# Designing a minibinder for a cyanobacterial clock protein

How can a small protein grip a surface where greasy side chains, exposed backbone and charges of both signs lie close together? It must cover the nonpolar groups without stranding polar ones away from water. That is the problem posed by this site on a circadian clock protein from Cyanophyceae.

Target: MFAMKSTYSLKLYIASNTVNSQLAMNTLTEICHEDLNDDCHIEIIDILDNFEKAETEKIVAIPTLLLQSAYSSQKRLVGNLSNREQVLQEIKMLQKNAVYN

Starting binder, 78 residues: GMSEEEAVEESLKDFSEEDRKQFLKIYEKYRSLAKKEGEAGNVIIFPYEVRFPSKKTGNPRTLRLPEEDQDFFARLFQ

Computed backbone of the complex, before any changes:
């Protein structure tokens, strides 16, 4: 019943030492803090140490962000997340989709 | 439960039709190579490289992409 305290589950698949992965991480942490009131669970998965997890989730490109809320299907965003406004809109759409059940 | 086809389609959902077709053309080339070497797992693209499991070495294999493919992915993953 009270298993999760965060509204948003944000899983970011990265490869260490790549510029695009660092940009994606920066964008995601900024959004969580500035726009989501820290109501997010961020998990960073480095595929160099976790290739099996990337295969299980069927990741096809790095970096990839997996977005989920309690009531939504999982969404995927590929790339360095440089368009902050687009990323935020996709996250906010998770709540909108839950309402449309 | 998402299938591999569904996961690929969802990953490409925000790209233009032309970009999706080009991505899939490149992806399937390396998927075919990966299948010969490892039989399992999807191929993962870092803009300048592709990585997939390989039974030939017992470790994942990484290949540098040709320059034109690197340019394509560098634009696409911005």
């Amino acid at each position: 019943m009270f298993a999760m305290k965060s509204t948003y589950s944000l899983k970011l698949y990265i490869a260490s030492n790549t510029v695009n992965s660092q940009l994606a991480m920066n964008t995601l942490t900024e959004i969580c803090h500035e726009d989501l009131n820290d109501d997010c669970h961020i998990e960073i998965i480095d595929i160099l140490d976790n290739f099996e997890k990337a295969e299980t989730e069927k990741i096809v490109a790095i970096p990839t962000l997996l977005l989920q809320s309690a009531y939504s299907s999982q969404k995927r965003l590929v790339g360095n997340l440089s368009n902050r406004e687009q990323v935020l809109q996709e996250i906010k759409m998770l709540q909108k989709n839950a309402v449309y059940n | 439960g998402m299938s591999e086809e569904e996961a690929v389609e969802e990953s490409l959902k925000d790209f233009s039709e032309e970009d999706r077709k080009q991505f899939l053309k490149i992806y399937e080339k390396y998927r075919s190579l990966a299948k010969k070497e490892g039989e399992a797992g999807n191929v993962i693209i870092f803009p300048y490289e592709v990585r997939f499991p390989s039974k030939k070495t017992g470790n994942p294999r990484t290949l540098r992409l040709p320059e034109e493919d690197q340019d394509f992915f560098a634009r696409l993953f911005q």

All structures and binding outcomes here are computed, not measured. Each mutant is made from the best design so far and compared with it. Mutations are always in the binder, and target residues are identified as such.

## E10->D/S11->A

Is E10->D/S11->A a predicted gain, loss or wash? A loss.

In the first helix, E10 rests against target R76, which the shorter aspartate hardly reaches. A11 settles against target V78, but binder F15 leaves that residue, and M2 loses its backbone hydrogen bond to target K58. The small nonpolar gain apparently cannot cover these losses.

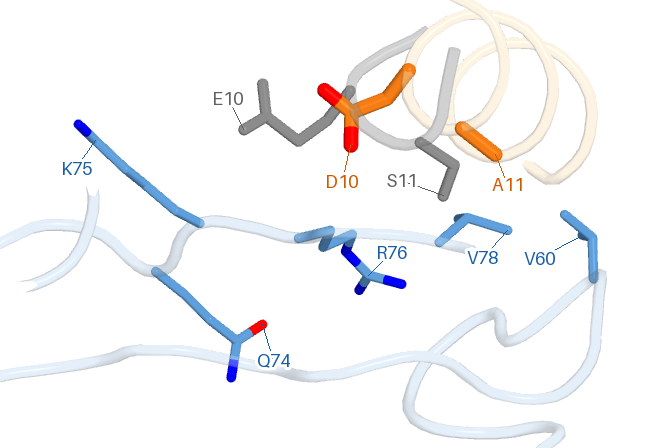
S11->A and E10->D near target V60, R76 and V78, with old side chains gray, new ones orange and target residues blue. Here and below, any dashes link polar atoms that lie close in one sampled model; the description keeps to bonds found in a majority of the models.

## M2->Q/R51->E

With M2->Q/R51->E, is the binder predicted to hold on any differently? Yes, it loses hold.

Originally, M2 makes a backbone hydrogen bond to target K58, and R51, on the first strand, grazes target L48 and F51. The mutant cannot be placed reliably, so contacts offer no explanation.

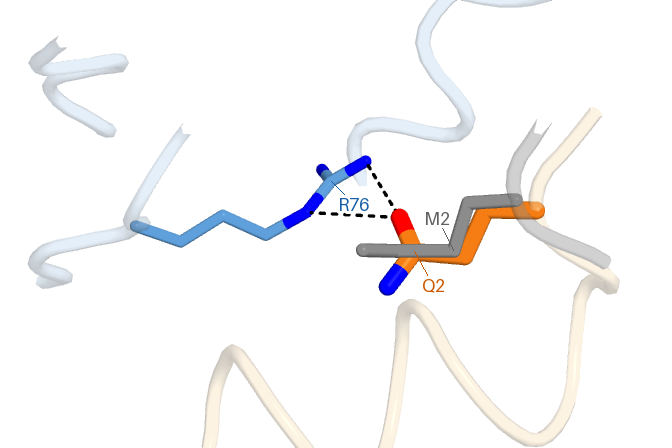
M2->Q, shown with target R76.

## S11->W/P47->I/Q78->M

Is S11->W/P47->I/Q78->M positive, negative or null for predicted affinity? Strongly negative.

All three original residues sit at the fringe: S11 by target V60, R76 and V78, P47 by target N20 and I62, and Q78 by target N80 and S82. Tryptophan might crowd position 11, but no trustworthy pose emerges to test that idea.

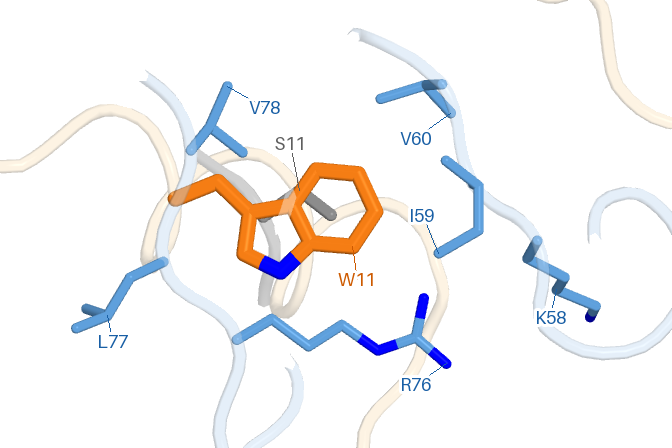
S11->W near target V60, R76 and V78.

## Y27->W/Q78->N

What does Y27->W/Q78->N do to modelled binding? It leaves it about the same, and the starting design stays.

In the second helix, tryptophan covers target V60 as tyrosine does, suggesting that either ring serves. The terminal N78, like glutamine, only brushes target N80.

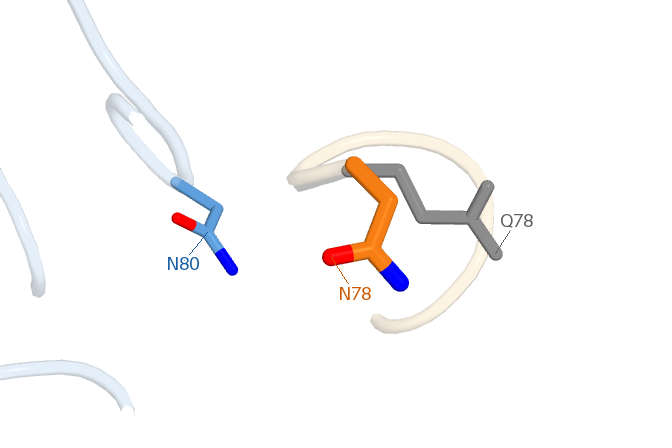
Q78->N beside target N80.

## I45->N/F46->Y

Gain, loss or wash for I45->N/F46->Y? A predicted loss.

The backbone of loop residue I45 pairs with that of target V60 and I62, and N45 gives up this pairing. F46 lies against target A15, I47 and I62, whereas Y46 shifts to target G79 and makes backbone hydrogen bonds to target N20 and I62. The loop seems to slip out of its seat.

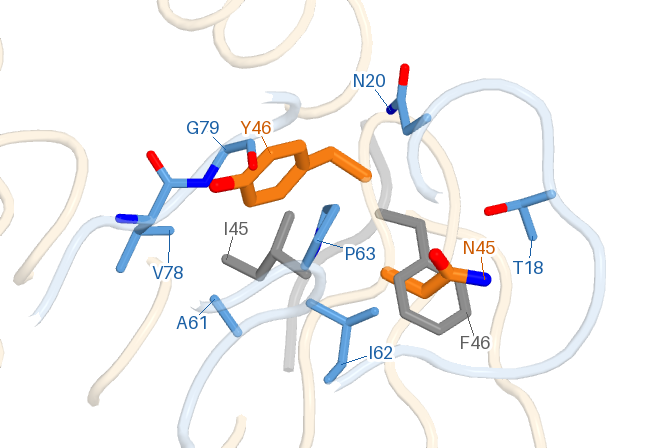
F46->Y and I45->N near target T18, N20 and I62, with the old binder laid onto the new pose.

## E10->K/F23->L

Does swapping in E10->K/F23->L change the predicted grip? Yes, it weakens greatly.

A positive charge replaces the glutamate beside target R76, while the second helix loses a ring that skims target V60. Repulsion is plausible, but the mutant's pose is too uncertain to show it.

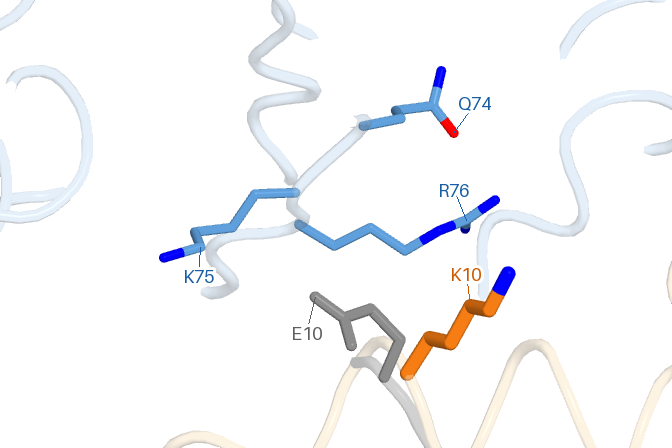
E10->K near target Q74, K75 and R76.

## P53->E/F77->L

How does P53->E/F77->L rate for predicted affinity? Positive, so both mutations are carried forward.

On the first strand, E53 gives up proline's contact with target F51 and puts a like charge near target E55, which hardly explains a gain. In the third helix, L77 leaves target V78 but keeps phenylalanine's contact with target A61 and backbone pairing with target N80. Binder F23 now meets target V60, and Q78 hydrogen-bonds through backbone to target N80, so the binder may simply sit better.

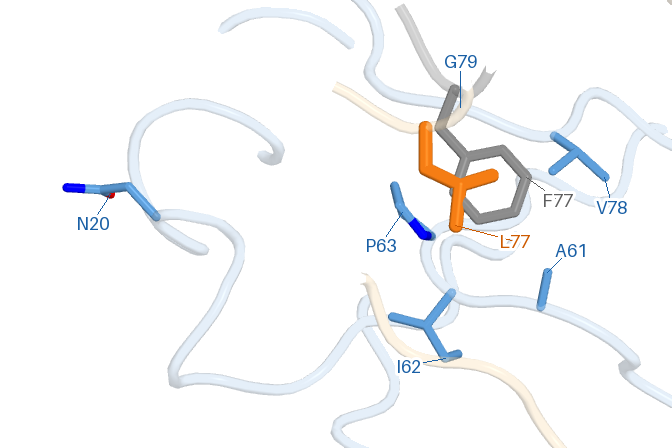
F77->L near target A61, V78 and G79.

## M2->T/I45->W

What effect does M2->T/I45->W have on computed binding? It impairs it.

T2 lacks methionine's backbone hydrogen bond to target K58. W45 preserves the backbone pairing and leans on target V60 as well as A61, but binder F23 loses target A61. The large ring may compete with its neighbor for space.

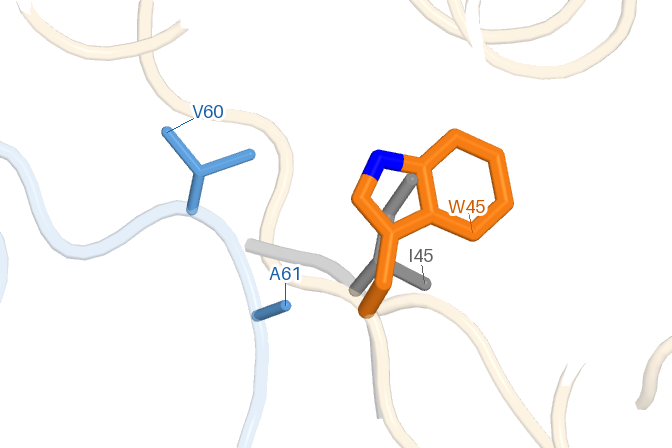
I45->W beside target V60 and A61.

## P47->V/E53->R

Does P47->V/E53->R come out as a gain, loss or wash? A predicted gain, and this mutant becomes the best design so far.

Glutamate at 53 faces a like charge. Arginine instead forms salt bridges with target E52 and E55 and lies along target F51, suiting an aromatic ring flanked by acids. Position 47 stays peripheral, moving from target I62 toward N20. Arginine is the likelier contributor, though it is not tested alone.

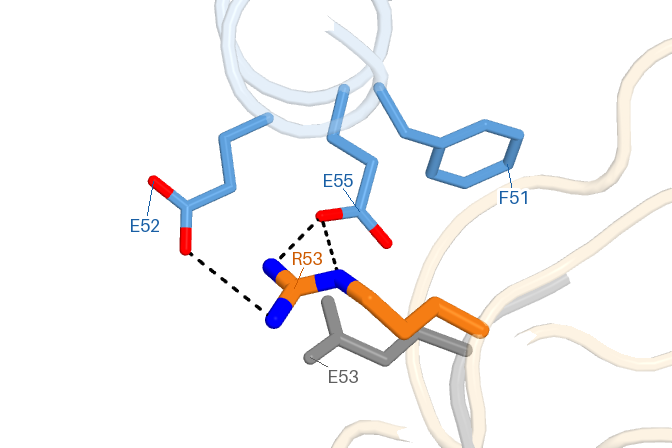
E53->R beside target F51, E52 and E55.

## E4->D/I44->E/F46->M

With E4->D/I44->E/F46->M, is the binder expected to hold on differently? Yes, far more weakly.

Loop residue I44 nestles among target I47, F51, I59, A61 and I62. Glutamate abandons this hollow, probably because burying a charge is costly. M46 keeps target A15 and I62 but loses T18 and I47. D4, formerly a glancing contact, gains a salt bridge to target K58, which does not rescue the mutant.

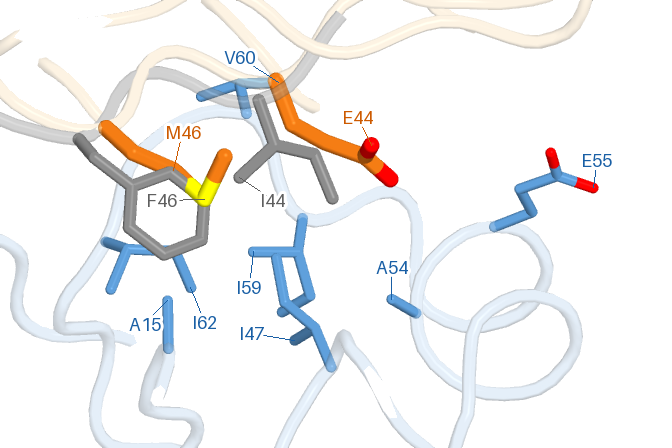
I44->E and F46->M near target A15, I47, I59 and I62.

## D14->I/I44->F

Positive, negative or null for D14->I/I44->F? Strongly negative for predicted affinity.

F44 still reaches target I47, F51 and I59 and adds A54, but loses A61 and I62. Alongside the glutamate result, this suggests that the hollow selects for shape as well as greasiness. However, I14 also forfeits aspartate's hydrogen bond to target Q86, and binder E10 and K13 release the backbone of target R76.

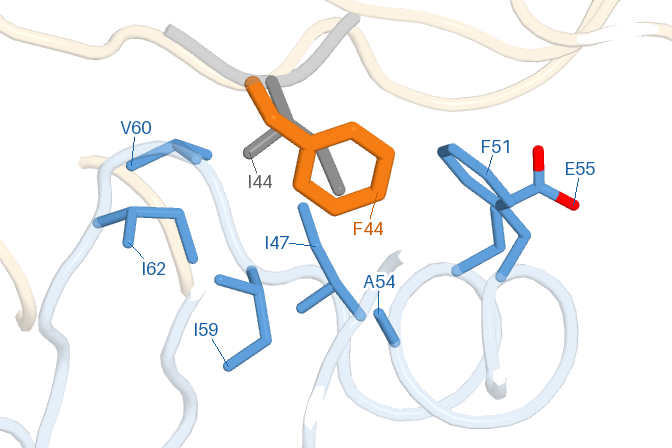
I44->F among target I47, F51, A54 and I59.

## S3->D/V43->G/R53->K

What does S3->D/V43->G/R53->K do to predicted binding? It impairs it severely.

Lysine keeps the charge at 53, yet loses the salt bridges and only grazes target F51. D3 and G43 lose their predecessors' faint contacts, with target K58 and target I59 and V60 respectively. Glycine may also loosen the loop, since neighboring N42 and I44 both let go of target I59.

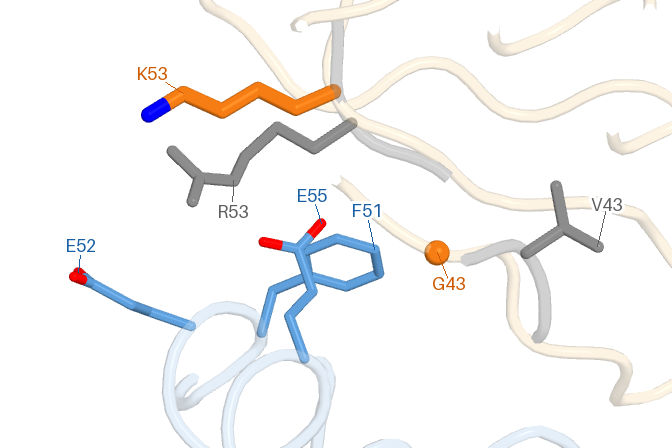
R53->K and V43->G, shown with target F51, E52 and E55.

## Y48->N/F52->Y

Is Y48->N/F52->Y a gain, loss or wash? A predicted wash, so neither mutation is kept.

Binder position 48 makes no lasting contact with either side chain, and both rings at 52 merely brush target F51. Little at the interface seems to depend on them.

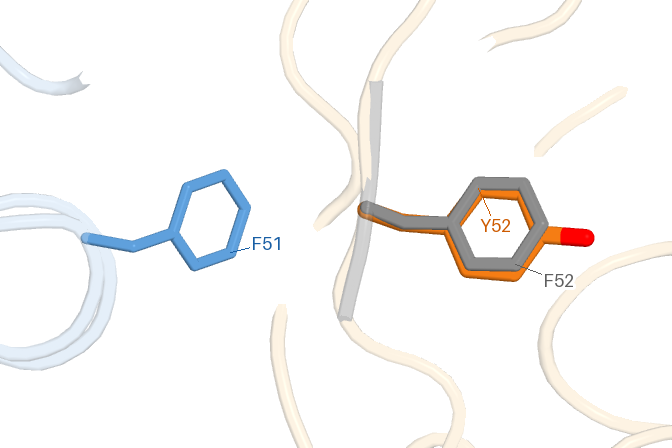
F52->Y beside target F51.

## F46->L/R51->L/P60->I

Does swapping in F46->L/R51->L/P60->I alter the modelled hold? Yes, it holds better, and all three mutations are carried forward.

Binder R51 has little contact and P60 nothing steady. Now L51 lies against target I47 and F51, and I60, on the second strand, against target L48 and F51. L46 retains only target I62, giving up A15, T18 and I47. Covering the nonpolar patch from both strands plausibly outweighs that loss.

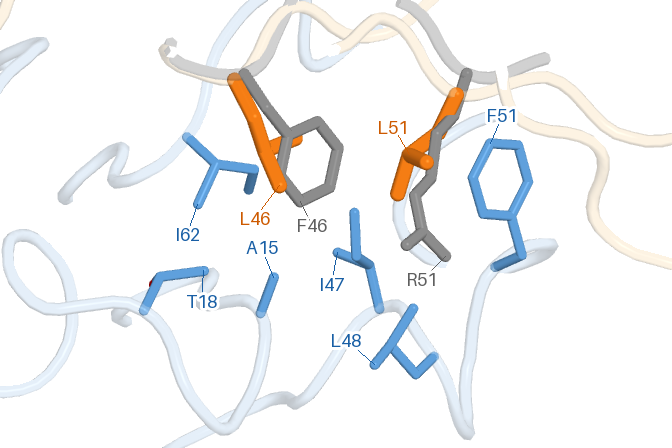
F46->L and R51->L near target I47, L48, F51 and I62.

## L46->G/R53->K/I60->V

How does L46->G/R53->K/I60->V rate for computed affinity? Negative.

Each side chain shrinks. G46 scarcely reaches target I62, V60 in the binder keeps target F51 but loses L48, and K53 stays on target F51 without the salt bridge to E55. Lysine again fails to reproduce arginine's contacts, perhaps for lack of its reach and broad charged tip.

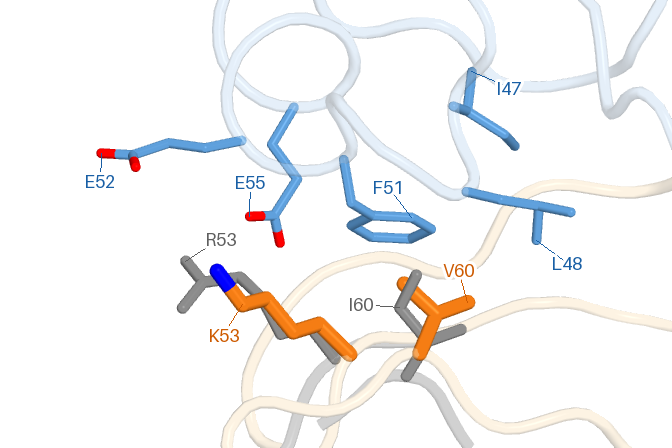
R53->K and I60->V near target L48, F51 and E55.

## L46->Y/Q78->L

What happens to predicted binding with L46->Y/Q78->L? It falls sharply.

Y46 adds target A15 to leucine's contact with I62, and L78 turns a glancing contact with target N80 into a backbone hydrogen bond. However, binder L51 loses target I47, and L77 loses its hydrogen bond to target N20. Tyrosine may displace its neighbors, but the contacts do not explain so large a drop.

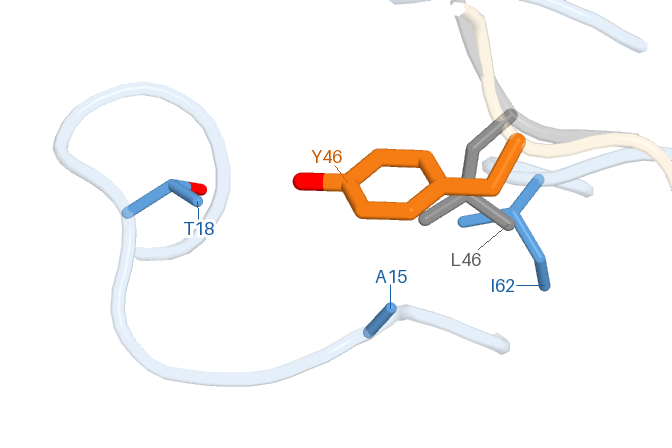
L46->Y near target A15, T18 and I62.

## S11->N/F52->Y

Gain, loss or wash for S11->N/F52->Y? A predicted wash, and the best design so far stands.

Where serine hardly touches, N11 meets target V60 and hydrogen-bonds to target R76 and the backbone of target K58. Meanwhile, binder E10 and K13 lose their bonds to the backbone of target R76, so the changes may cancel. Y52 again just skims target F51.

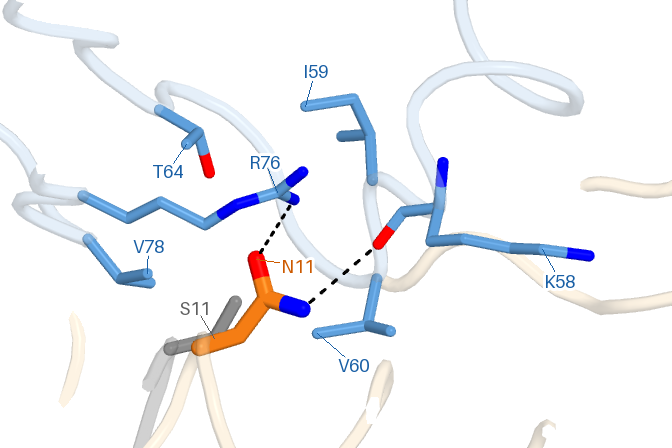
S11->N near target K58, V60 and R76.

## What this target wants

The best design overall carries F46->L/P47->V/R51->L/P53->R/P60->I/F77->L. It is predicted to bind far better than the starting design, with a confidently modelled interface.

Final binder: GMSEEEAVEESLKDFSEEDRKQFLKIYEKYRSLAKKEGEAGNVIILVYEVLFRSKKTGNIRTLRLPEEDQDFFARLLQ

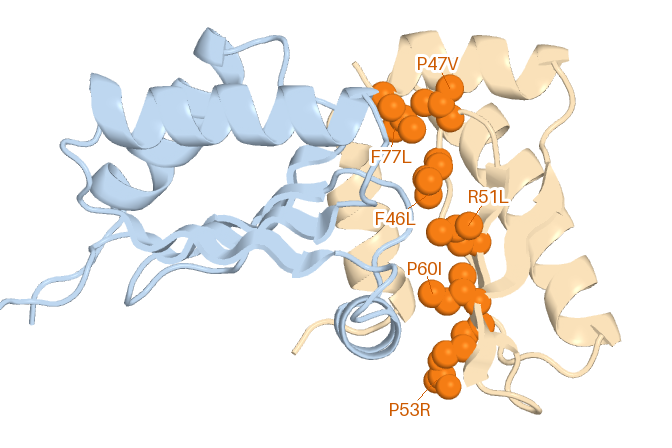
The final complex, with the target pale blue, the binder pale orange and side chains that differ from the start as orange spheres.

Since mutations come in groups, preferences at single positions are inferences. The predictions favor a central loop with I44 in the hollow lined by target I47, F51, I59, A61 and I62, I45 paired with the target backbone, and a nonpolar side chain such as leucine at 46. On the strands, they favor aliphatic L51 and I60 around target F51, with arginine at 53 reaching target E55.

Around this core, the favored design holds target R76 with E10 and K13, target Q86 with D14, target V78 with F15, target V60 with F23 and Y27, and target N80 with the backbone of L77.

The predictions disfavor mutants with a charge or ring at 44, asparagine or tryptophan at 45, glycine at 43 or 46, tyrosine at 46, lysine at 53, or aspartate or lysine at 10. Peripheral positions 48 and 52 appear tolerant, and new hydrogen bonds at the rim seem to offer little when they displace existing ones.